# A nanobody against a DUF6922 domain

The target was a DUF6922 domain-containing protein from Sporomusaceae, possibly a single domain of it.

Target sequence: MAQARLPERMKRLFWDVDFASVNCHLHRDFIVERVLNMGDMEDLAWLWRTFTAAEICQVVRTSRRLTKKTARCWQAFFGLAEEEMACFGRYSTQIDGIY

Starting nanobody: QVQLQESGGGLVQPGGSLRLSCAASGRTLSNYIPSWFRQAPGKEREFVAVAAKNAGYNFYADSVQGRFTVSRDDAKNTVYLQMNSLKPEDTAVYYCAIQHPYKPSPDYTYWGQGTQVTVSS

Predicted starting complex, target first:
């Protein structure tokens, strides 16, 4: 955990909250969802530097707040079936069964 | 036991090209998300590229977009980084990493030892 605070440039993505209170440890899913939906390439590079692939993938699978465009993009990135993703209304009960 | 063997680094003139390879053993690459990072002296390690499951969805840092291409060959259990139009600021140790997209334990993240890339006249 090298960094708990977000880069200042990312304040533009968190207009609806107190940016100073947002941190990577407490608000992981929120941060990941926002960056996946709205981030530019620099924000995405930061995301991949900051969180593990498993953490990002878990958000992709479990979030109901990704836009359909975003959900389709990351579905293809990870190679996920539609039934593995909550955004498509086909969320599997096997979230914890992948070991 | 898992090992990542990086190769292909070296000294190259500005504008030149290098191809890095990262061969995985002990784990099947197709189950993992491979990525490249780099670290220049006195700087923090920075993200370079990540190879998606579907090749059209690879992702790159802005600083290398259009110049570097990541690819994976799951049959050979190897990931590649083609580096074109190299600049002095690309000088760094390049690290290959693989991460499991479903297994959150740190025990499912593996790093290579790094290969030096030096871009200089």
């Amino acid at each position: 955990m090298a960094q708990a605070r977000l880069p200042e440039r990312m304040k533009r993505l968190f207009w609806d909250v107190d940016f100073a209170s947002v941190n990577c440890h407490l608000h992981r899913d929120f941060i990941v969802e926002r960056v996946l939906n709205m981030g530019d390439m620099e924000d995405l590079a930061w995301l991949w530097r900051t969180f593990t692939a498993a953490e990002i993938c878990q958000v992709v699978r479990t979030s109901r707040r990704l836009t359909k465009k975003t959900a389709r993009c990351w579905q293809a990135f990870f190679g996920l079936a539609e039934e593995e993703m909550a955004c498509f209304g086909r969320y599997s009960t096997q979230i914890d069964g992948i070991y | 036991q898992v090992q990542l063997q990086e190769s292909g680094g070296g000294l190259v003139q500005p504008g030149g090209s290098l191809r890095l390879s990262c061969a995985a053993s002990g784990r099947t690459l197709s189950n993992y998300i491979p990525s490249w990072f780099r670290q220049a002296p006195g700087k923090e390690r920075e993200f370079v590229a990540v190879a998606a499951k579907n090749a059209g969805y690879n992702f790159y840092a802005d600083s290398v977009q259009g110049r570097f291409t990541v690819s994976r060959d799951d049959a050979k259990n190897t990931v590649y980084l083609q580096m074109n139009s190299l600049k002095p600021e690309d000088t760094a140790v390049y690290y290959c990493a693989i991460q499991h997209p479903y297994k959150p334990s740190p025990d499912y993240t593996y790093w290579g030892q790094g290969t030096q890339v030096t871009v200089s006249s």

The site was largely helical, with the target's aromatic Trp48, Phe77 and Phe78 flanked by charged residues such as Arg61 and Glu84. All structures and shifts in binding described here came from computation, not experiment. Numbering is sequential along each chain rather than by an antibody scheme. Every change was made to the nanobody, and the starting design served as the first lead.

## 1. Positions 50 and 52

Changing valine 50 to threonine and alanine 52 to leucine ranked far worse, leaving no reliable binding pose. Both original residues, in CDR2, had rested against target Phe77, and Val50 also against target Trp48. Added polarity or bulk may have disturbed this hydrophobic fit.

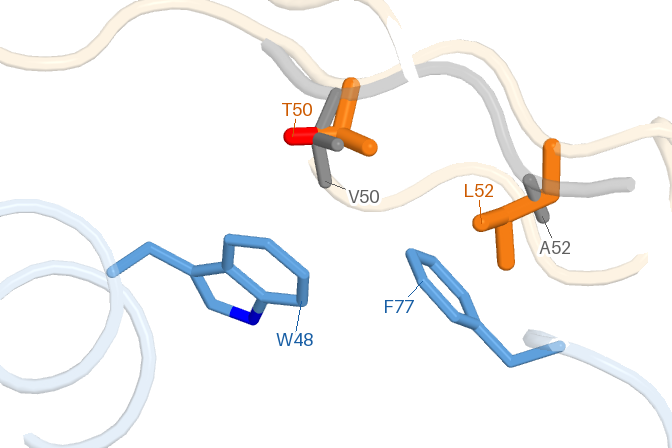
Valine 50 to threonine and alanine 52 to leucine, overlaid on the earlier pose, with old side chains gray, new ones orange and target Trp48 and Phe77 blue. Dashes in these pictures mark polar contacts in a single prediction; some don't hold up in repeat predictions, and the text doesn't count them.

## 2. Positions 33 and 102

With isoleucine 33 to valine and tyrosine 102 to histidine, predicted affinity was higher, and this became the current lead. In CDR1, valine still met target Trp48, Ala53, Phe77 and Phe78. In CDR3, histidine kept target Arg61 but lost Leu80 and the hydrogen bond to Glu84. The contacts did not explain the gain.

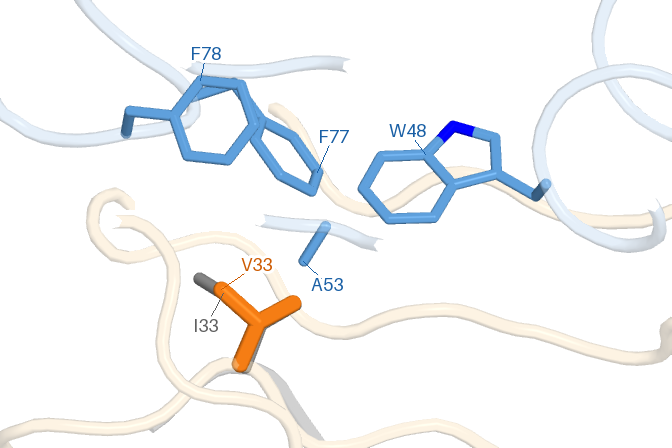
Isoleucine 33 to valine beside target Trp48, Ala53, Phe77 and Phe78.

## 3. Positions 101, 102 and 104

Proline 101 to arginine, histidine 102 to tyrosine and proline 104 to glutamate ranked better and were carried forward. Arginine gave up proline's contact with target Cys57 but hydrogen-bonded to the backbone of Phe78 and Gly79. Tyrosine recovered its former partners. Glutamate formed a salt bridge with target Arg28, despite nearby Glu55, and the binder's His100 gained a backbone bond to target Ala54. Together, these polar links probably anchored CDR3.

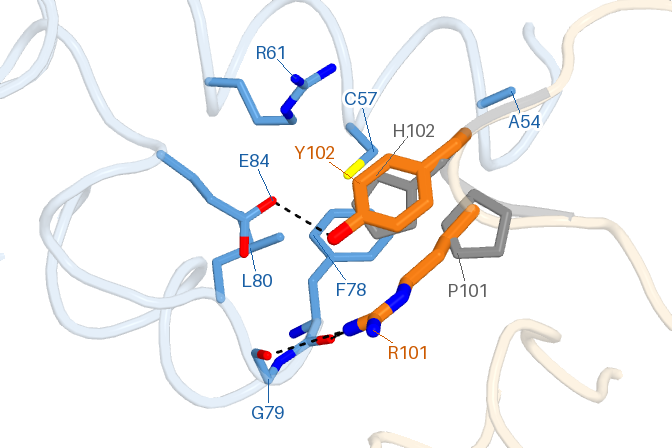
Histidine 102 to tyrosine and proline 101 to arginine near target Arg61, Phe78, Gly79 and Glu84.

## 4. Positions 33, 52 and 101

Valine 33 to threonine, alanine 52 to valine and arginine 101 to serine gave a much weaker expected binder, with no dependable pose. Threonine could have put a hydroxyl among the target's aromatic rings, valine could have crowded target Phe77, and serine lacked arginine's reach.

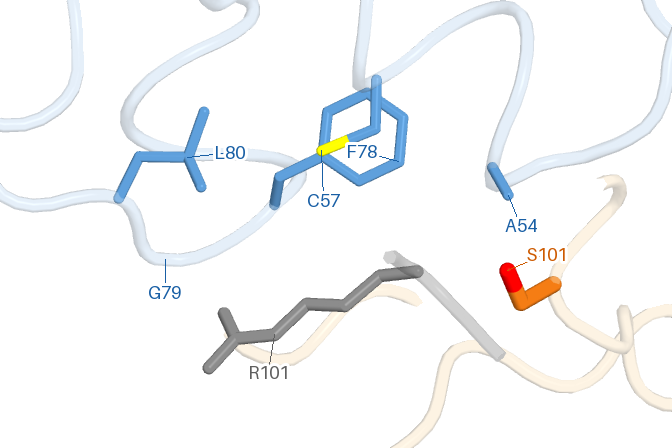
Arginine 101 to serine, overlaid on the earlier pose, near target Phe78 and Gly79.

## 5. Positions 33, 54 and 59

The modelled interface deteriorated sharply with valine 33 to leucine, asparagine 54 to aspartate and phenylalanine 59 to tryptophan. Leucine lost target Ala53, while aspartate bonded to target Ala76 through its backbone. Tryptophan retained phenylalanine's partners and added target Trp74 and Phe77, so broader contact did not ensure a better ranking.

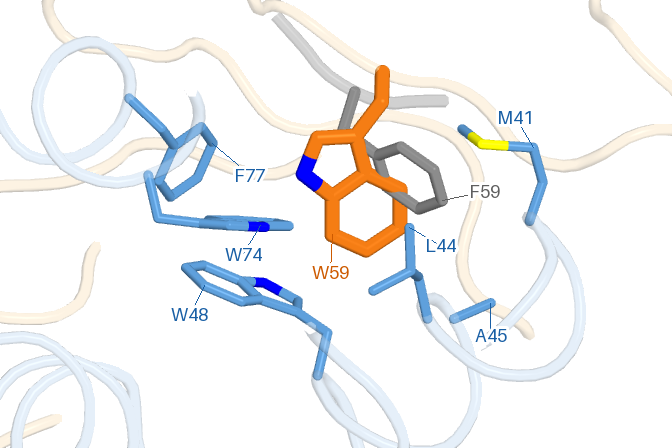
Phenylalanine 59 to tryptophan among target Met41, Leu44, Trp48, Trp74 and Phe77.

## 6. Positions 53, 99 and 104

Lysine 53 to tryptophan, glutamine 99 to arginine and glutamate 104 to isoleucine ranked far worse, and the pose became uncertain. Isoleucine could not form the salt bridge to target Arg28. The other replacements enlarged residues that had hydrogen-bonded to the target backbone at Phe77 and Ala53, perhaps crowding them.

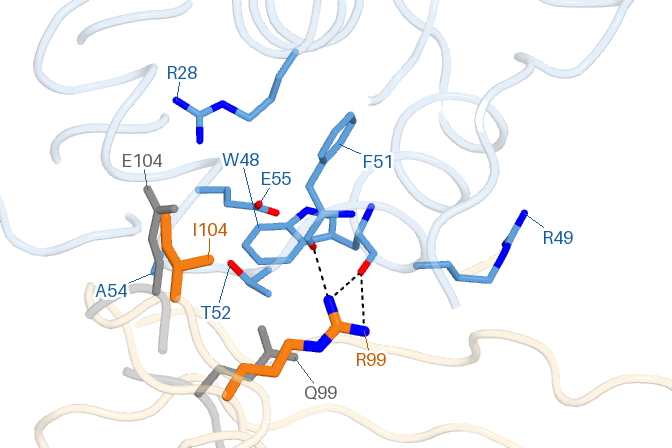
Glutamate 104 to isoleucine and glutamine 99 to arginine near target Arg28, Thr52 and Glu55.

## 7. Positions 33, 35 and 57

Valine 33 to isoleucine, serine 35 to isoleucine and tyrosine 57 to arginine raised predicted affinity, producing the next lead. Position 33 kept its partners, and Ile35 reached target Trp48 where serine had made no steady contact. Arginine only grazed the target, giving up tyrosine's fit against Cys73, Ala76 and Phe77. The binder's Asn54 released target Ala76, while its Phe59 gained target Trp74 and Phe77. Fuller burial of the aromatic patch plausibly outweighed the losses.

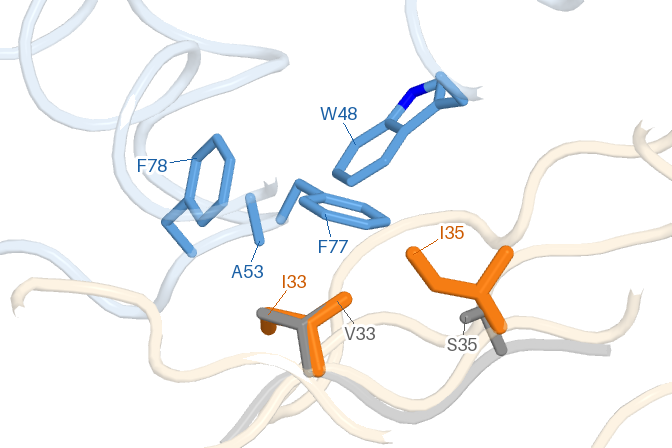
Valine 33 and serine 35 to isoleucine beside target Trp48, Phe77 and Phe78.

## 8. Positions 53, 56 and 102

Predicted affinity was lower after lysine 53 to phenylalanine, glycine 56 to tryptophan and tyrosine 102 to aspartate. Phenylalanine preserved lysine's contacts, and tryptophan found no steady partner. Aspartate made a salt bridge with target Arg61 but surrendered Leu80 and Glu84, apparently without enough in return. The binder's Phe59 also slipped off target Trp74 and Phe77.

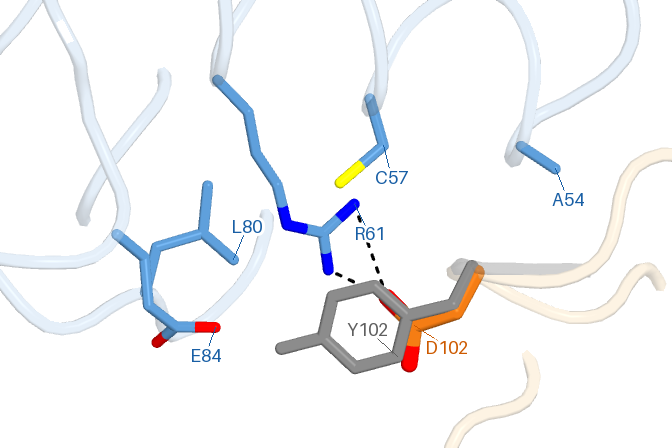
Tyrosine 102 to aspartate near target Arg61, Leu80 and Glu84.

## 9. Positions 54 and 102

Asparagine 54 to aspartate with tyrosine 102 to tryptophan ranked far worse. The pose shifted, and tryptophan merely brushed target Ala54 and Arg61, losing Leu80 and Glu84. Its larger ring may have fitted poorly, although aspartate, marginal at the interface like the asparagine before it, had now appeared in two steep declines.

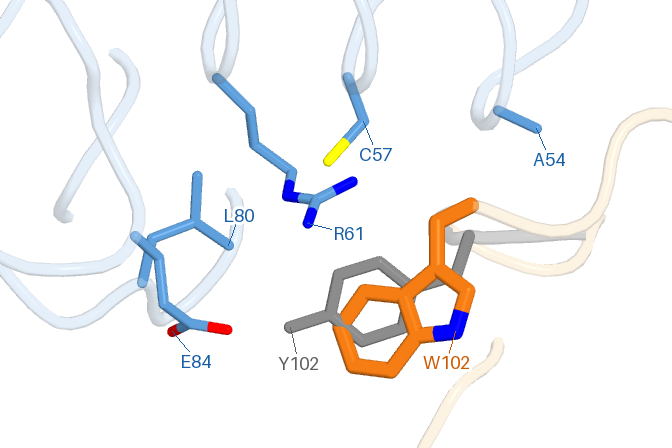
Tyrosine 102 to tryptophan near target Ala54, Arg61, Leu80 and Glu84.

## 10. Positions 101, 102 and 104

Arginine 101 to asparagine, tyrosine 102 to aspartate and glutamate 104 to glycine greatly lowered predicted affinity. Asparagine bonded to the target backbone at Phe78 but not Gly79. Aspartate hardly reached target Arg61, and glycine lost the Arg28 salt bridge. CDR3 had shed much of its polar anchoring, a likely cause.

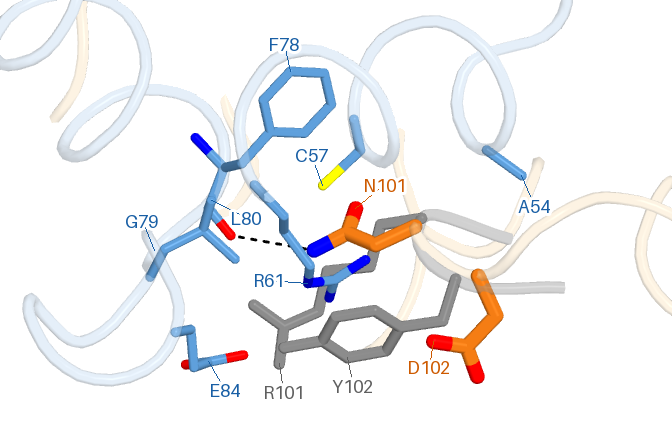
Arginine 101 to asparagine and tyrosine 102 to aspartate near target Arg61, Phe78 and Gly79.

## 11. Positions 50, 57 and 101

Valine 50 to alanine, arginine 57 to methionine and arginine 101 to glycine ranked far below the current lead, with no credible pose. Arg57 had been peripheral, so likelier causes were reduced cover of target Trp48 and Phe77 and the loss of Arg101's hydrogen bonds.

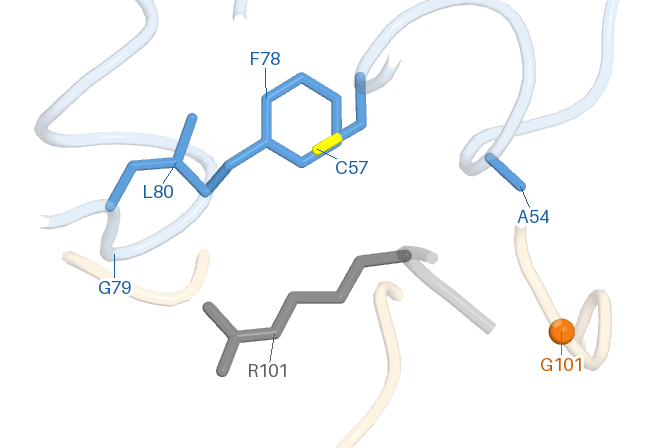
Arginine 101 to glycine, overlaid on the earlier pose, near target Phe78 and Gly79.

## 12. Positions 52 and 59

Alanine 52 to glutamate and phenylalanine 59 to tryptophan made the expected binding far weaker and the pose unreliable. Tryptophan had allowed a pose in trial 5, which cast suspicion on glutamate, a larger, charged group where alanine had met target Phe77.

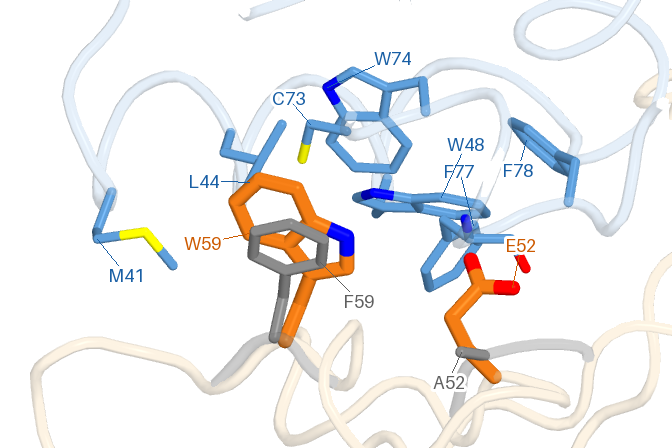
Phenylalanine 59 to tryptophan and alanine 52 to glutamate, overlaid on the earlier pose, near target Met41, Trp74 and Phe77.

## 13. Positions 99 and 100

With glutamine 99 to threonine and histidine 100 to isoleucine, the design ranked far worse and could not be placed with confidence. The original pair had hydrogen-bonded to the target backbone at Ala53 and Ala54. Adjacent beta-branched residues may have reshaped this stretch of CDR3.

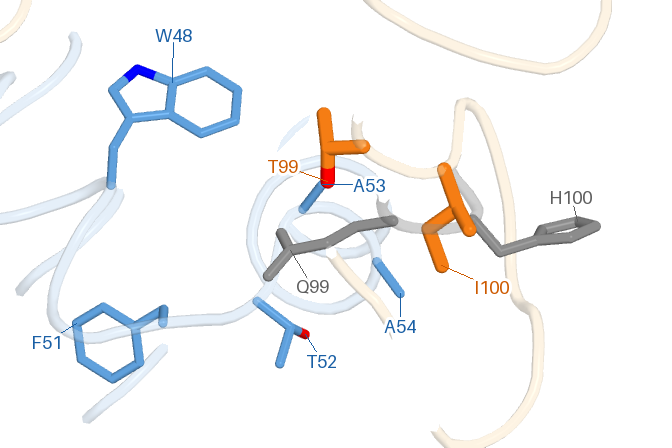
Glutamine 99 to threonine and histidine 100 to isoleucine beside target Thr52, Ala53 and Ala54.

## 14. Positions 50 and 59

The modelled interface deteriorated with valine 50 to isoleucine and phenylalanine 59 to methionine. Isoleucine kept valine's partners. Methionine retained target Trp74 and Phe77 but lost Met41 and Leu44, suggesting that it spanned this surface less well than phenylalanine.

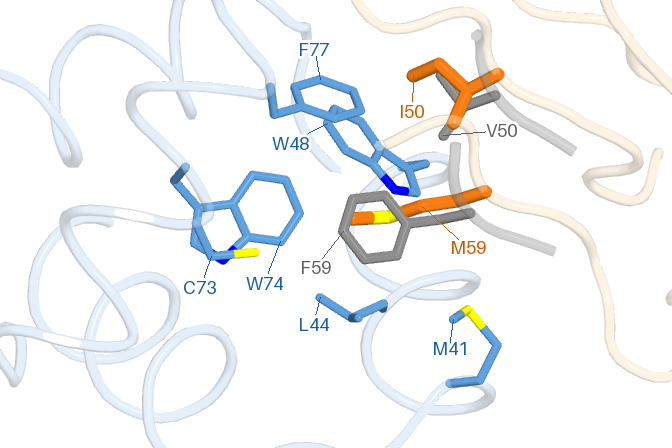
Phenylalanine 59 to methionine and valine 50 to isoleucine near target Met41, Leu44, Trp48 and Phe77.

## 15. Positions 53, 57 and 109

Lysine 53 to leucine, arginine 57 to tyrosine and threonine 109 to valine left predicted affinity about level, and the current lead stood. Leucine preserved the backbone bond to target Phe77, and position 109 stayed marginal. Tyrosine regained target Cys73, Ala76 and Phe77, while the binder's Phe59 lost target Trp74 and Phe77, possibly an even trade.

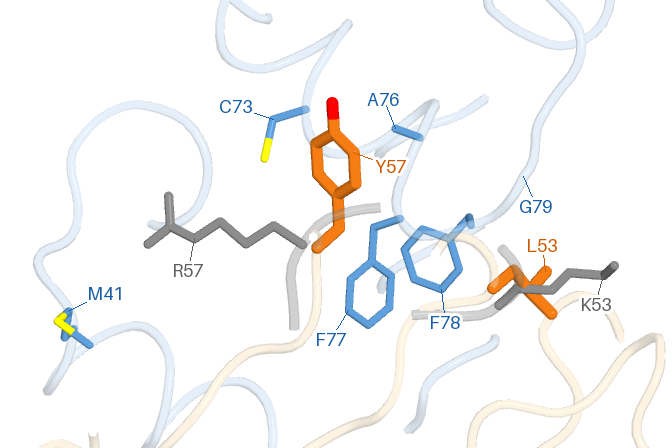
Lysine 53 to leucine and arginine 57 to tyrosine near target Cys73, Ala76, Phe77 and Phe78.

## 16. Positions 56, 101 and 104

Glycine 56 to asparagine, arginine 101 to serine and glutamate 104 to proline ranked far worse, yielding no trustworthy pose. Gly56 had only skimmed the target. The side chains that reached target Phe78, Gly79 and Arg28 were removed together, probably loosening CDR3.

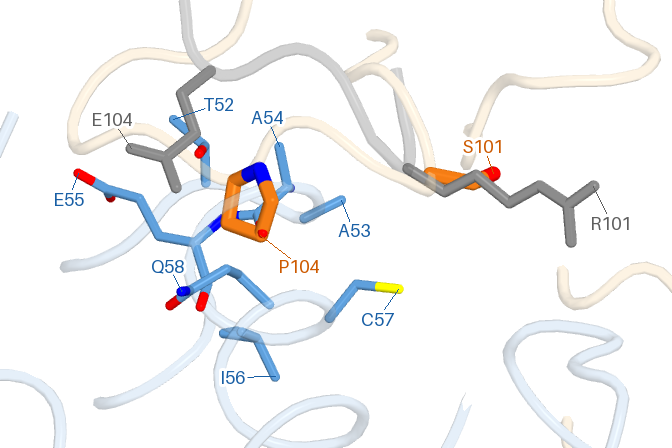
Glutamate 104 to proline and arginine 101 to serine, overlaid on the earlier pose, near target Ala54, Glu55 and Cys57.

## What the predictions favored

The design from trial 7 was best overall, ranking far better than the start with a confidently predicted interface. Its net changes were serine 35 to isoleucine, tyrosine 57 to arginine, proline 101 to arginine and proline 104 to glutamate.

Final sequence: QVQLQESGGGLVQPGGSLRLSCAASGRTLSNYIPIWFRQAPGKEREFVAVAAKNAGRNFYADSVQGRFTVSRDDAKNTVYLQMNSLKPEDTAVYYCAIQHRYKESPDYTYWGQGTQVTVSS

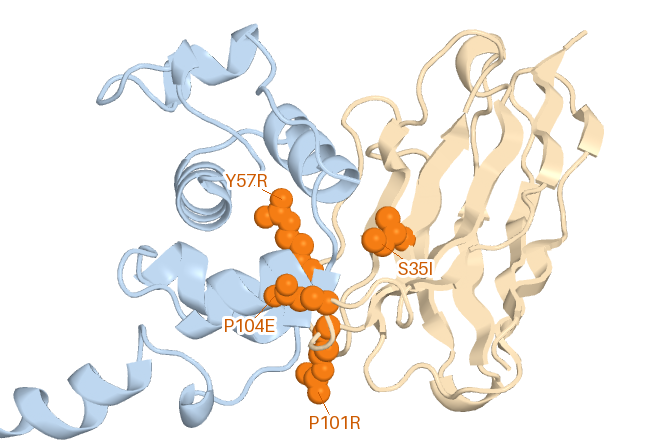
The final complex, with the target pale blue, the binder pale orange and side chains differing from the start as orange spheres.

Because changes came in groups, individual preferences remained inferences. The predictions favored close hydrophobic cover of target Trp48, Phe77 and Phe78, supplied by isoleucine or valine at binder position 33, Ile35, Phe47, Val50 and a small Ala52. The binder's Phe59 extended this cover to target Met41 and Leu44. Positions 53 and 57 appeared more tolerant.

In CDR3, the predictions favored polar anchors: Gln99, His100 and Arg101 bonding to the target backbone, Tyr102 reaching target Glu84 (though histidine was tolerated), and Glu104 pairing with target Arg28. They argued against polar residues at binder positions 33 and 50, enlarging Ala52, aspartate at 54, replacing Phe59, aspartate or tryptophan at 102, and giving up Arg101 or Glu104.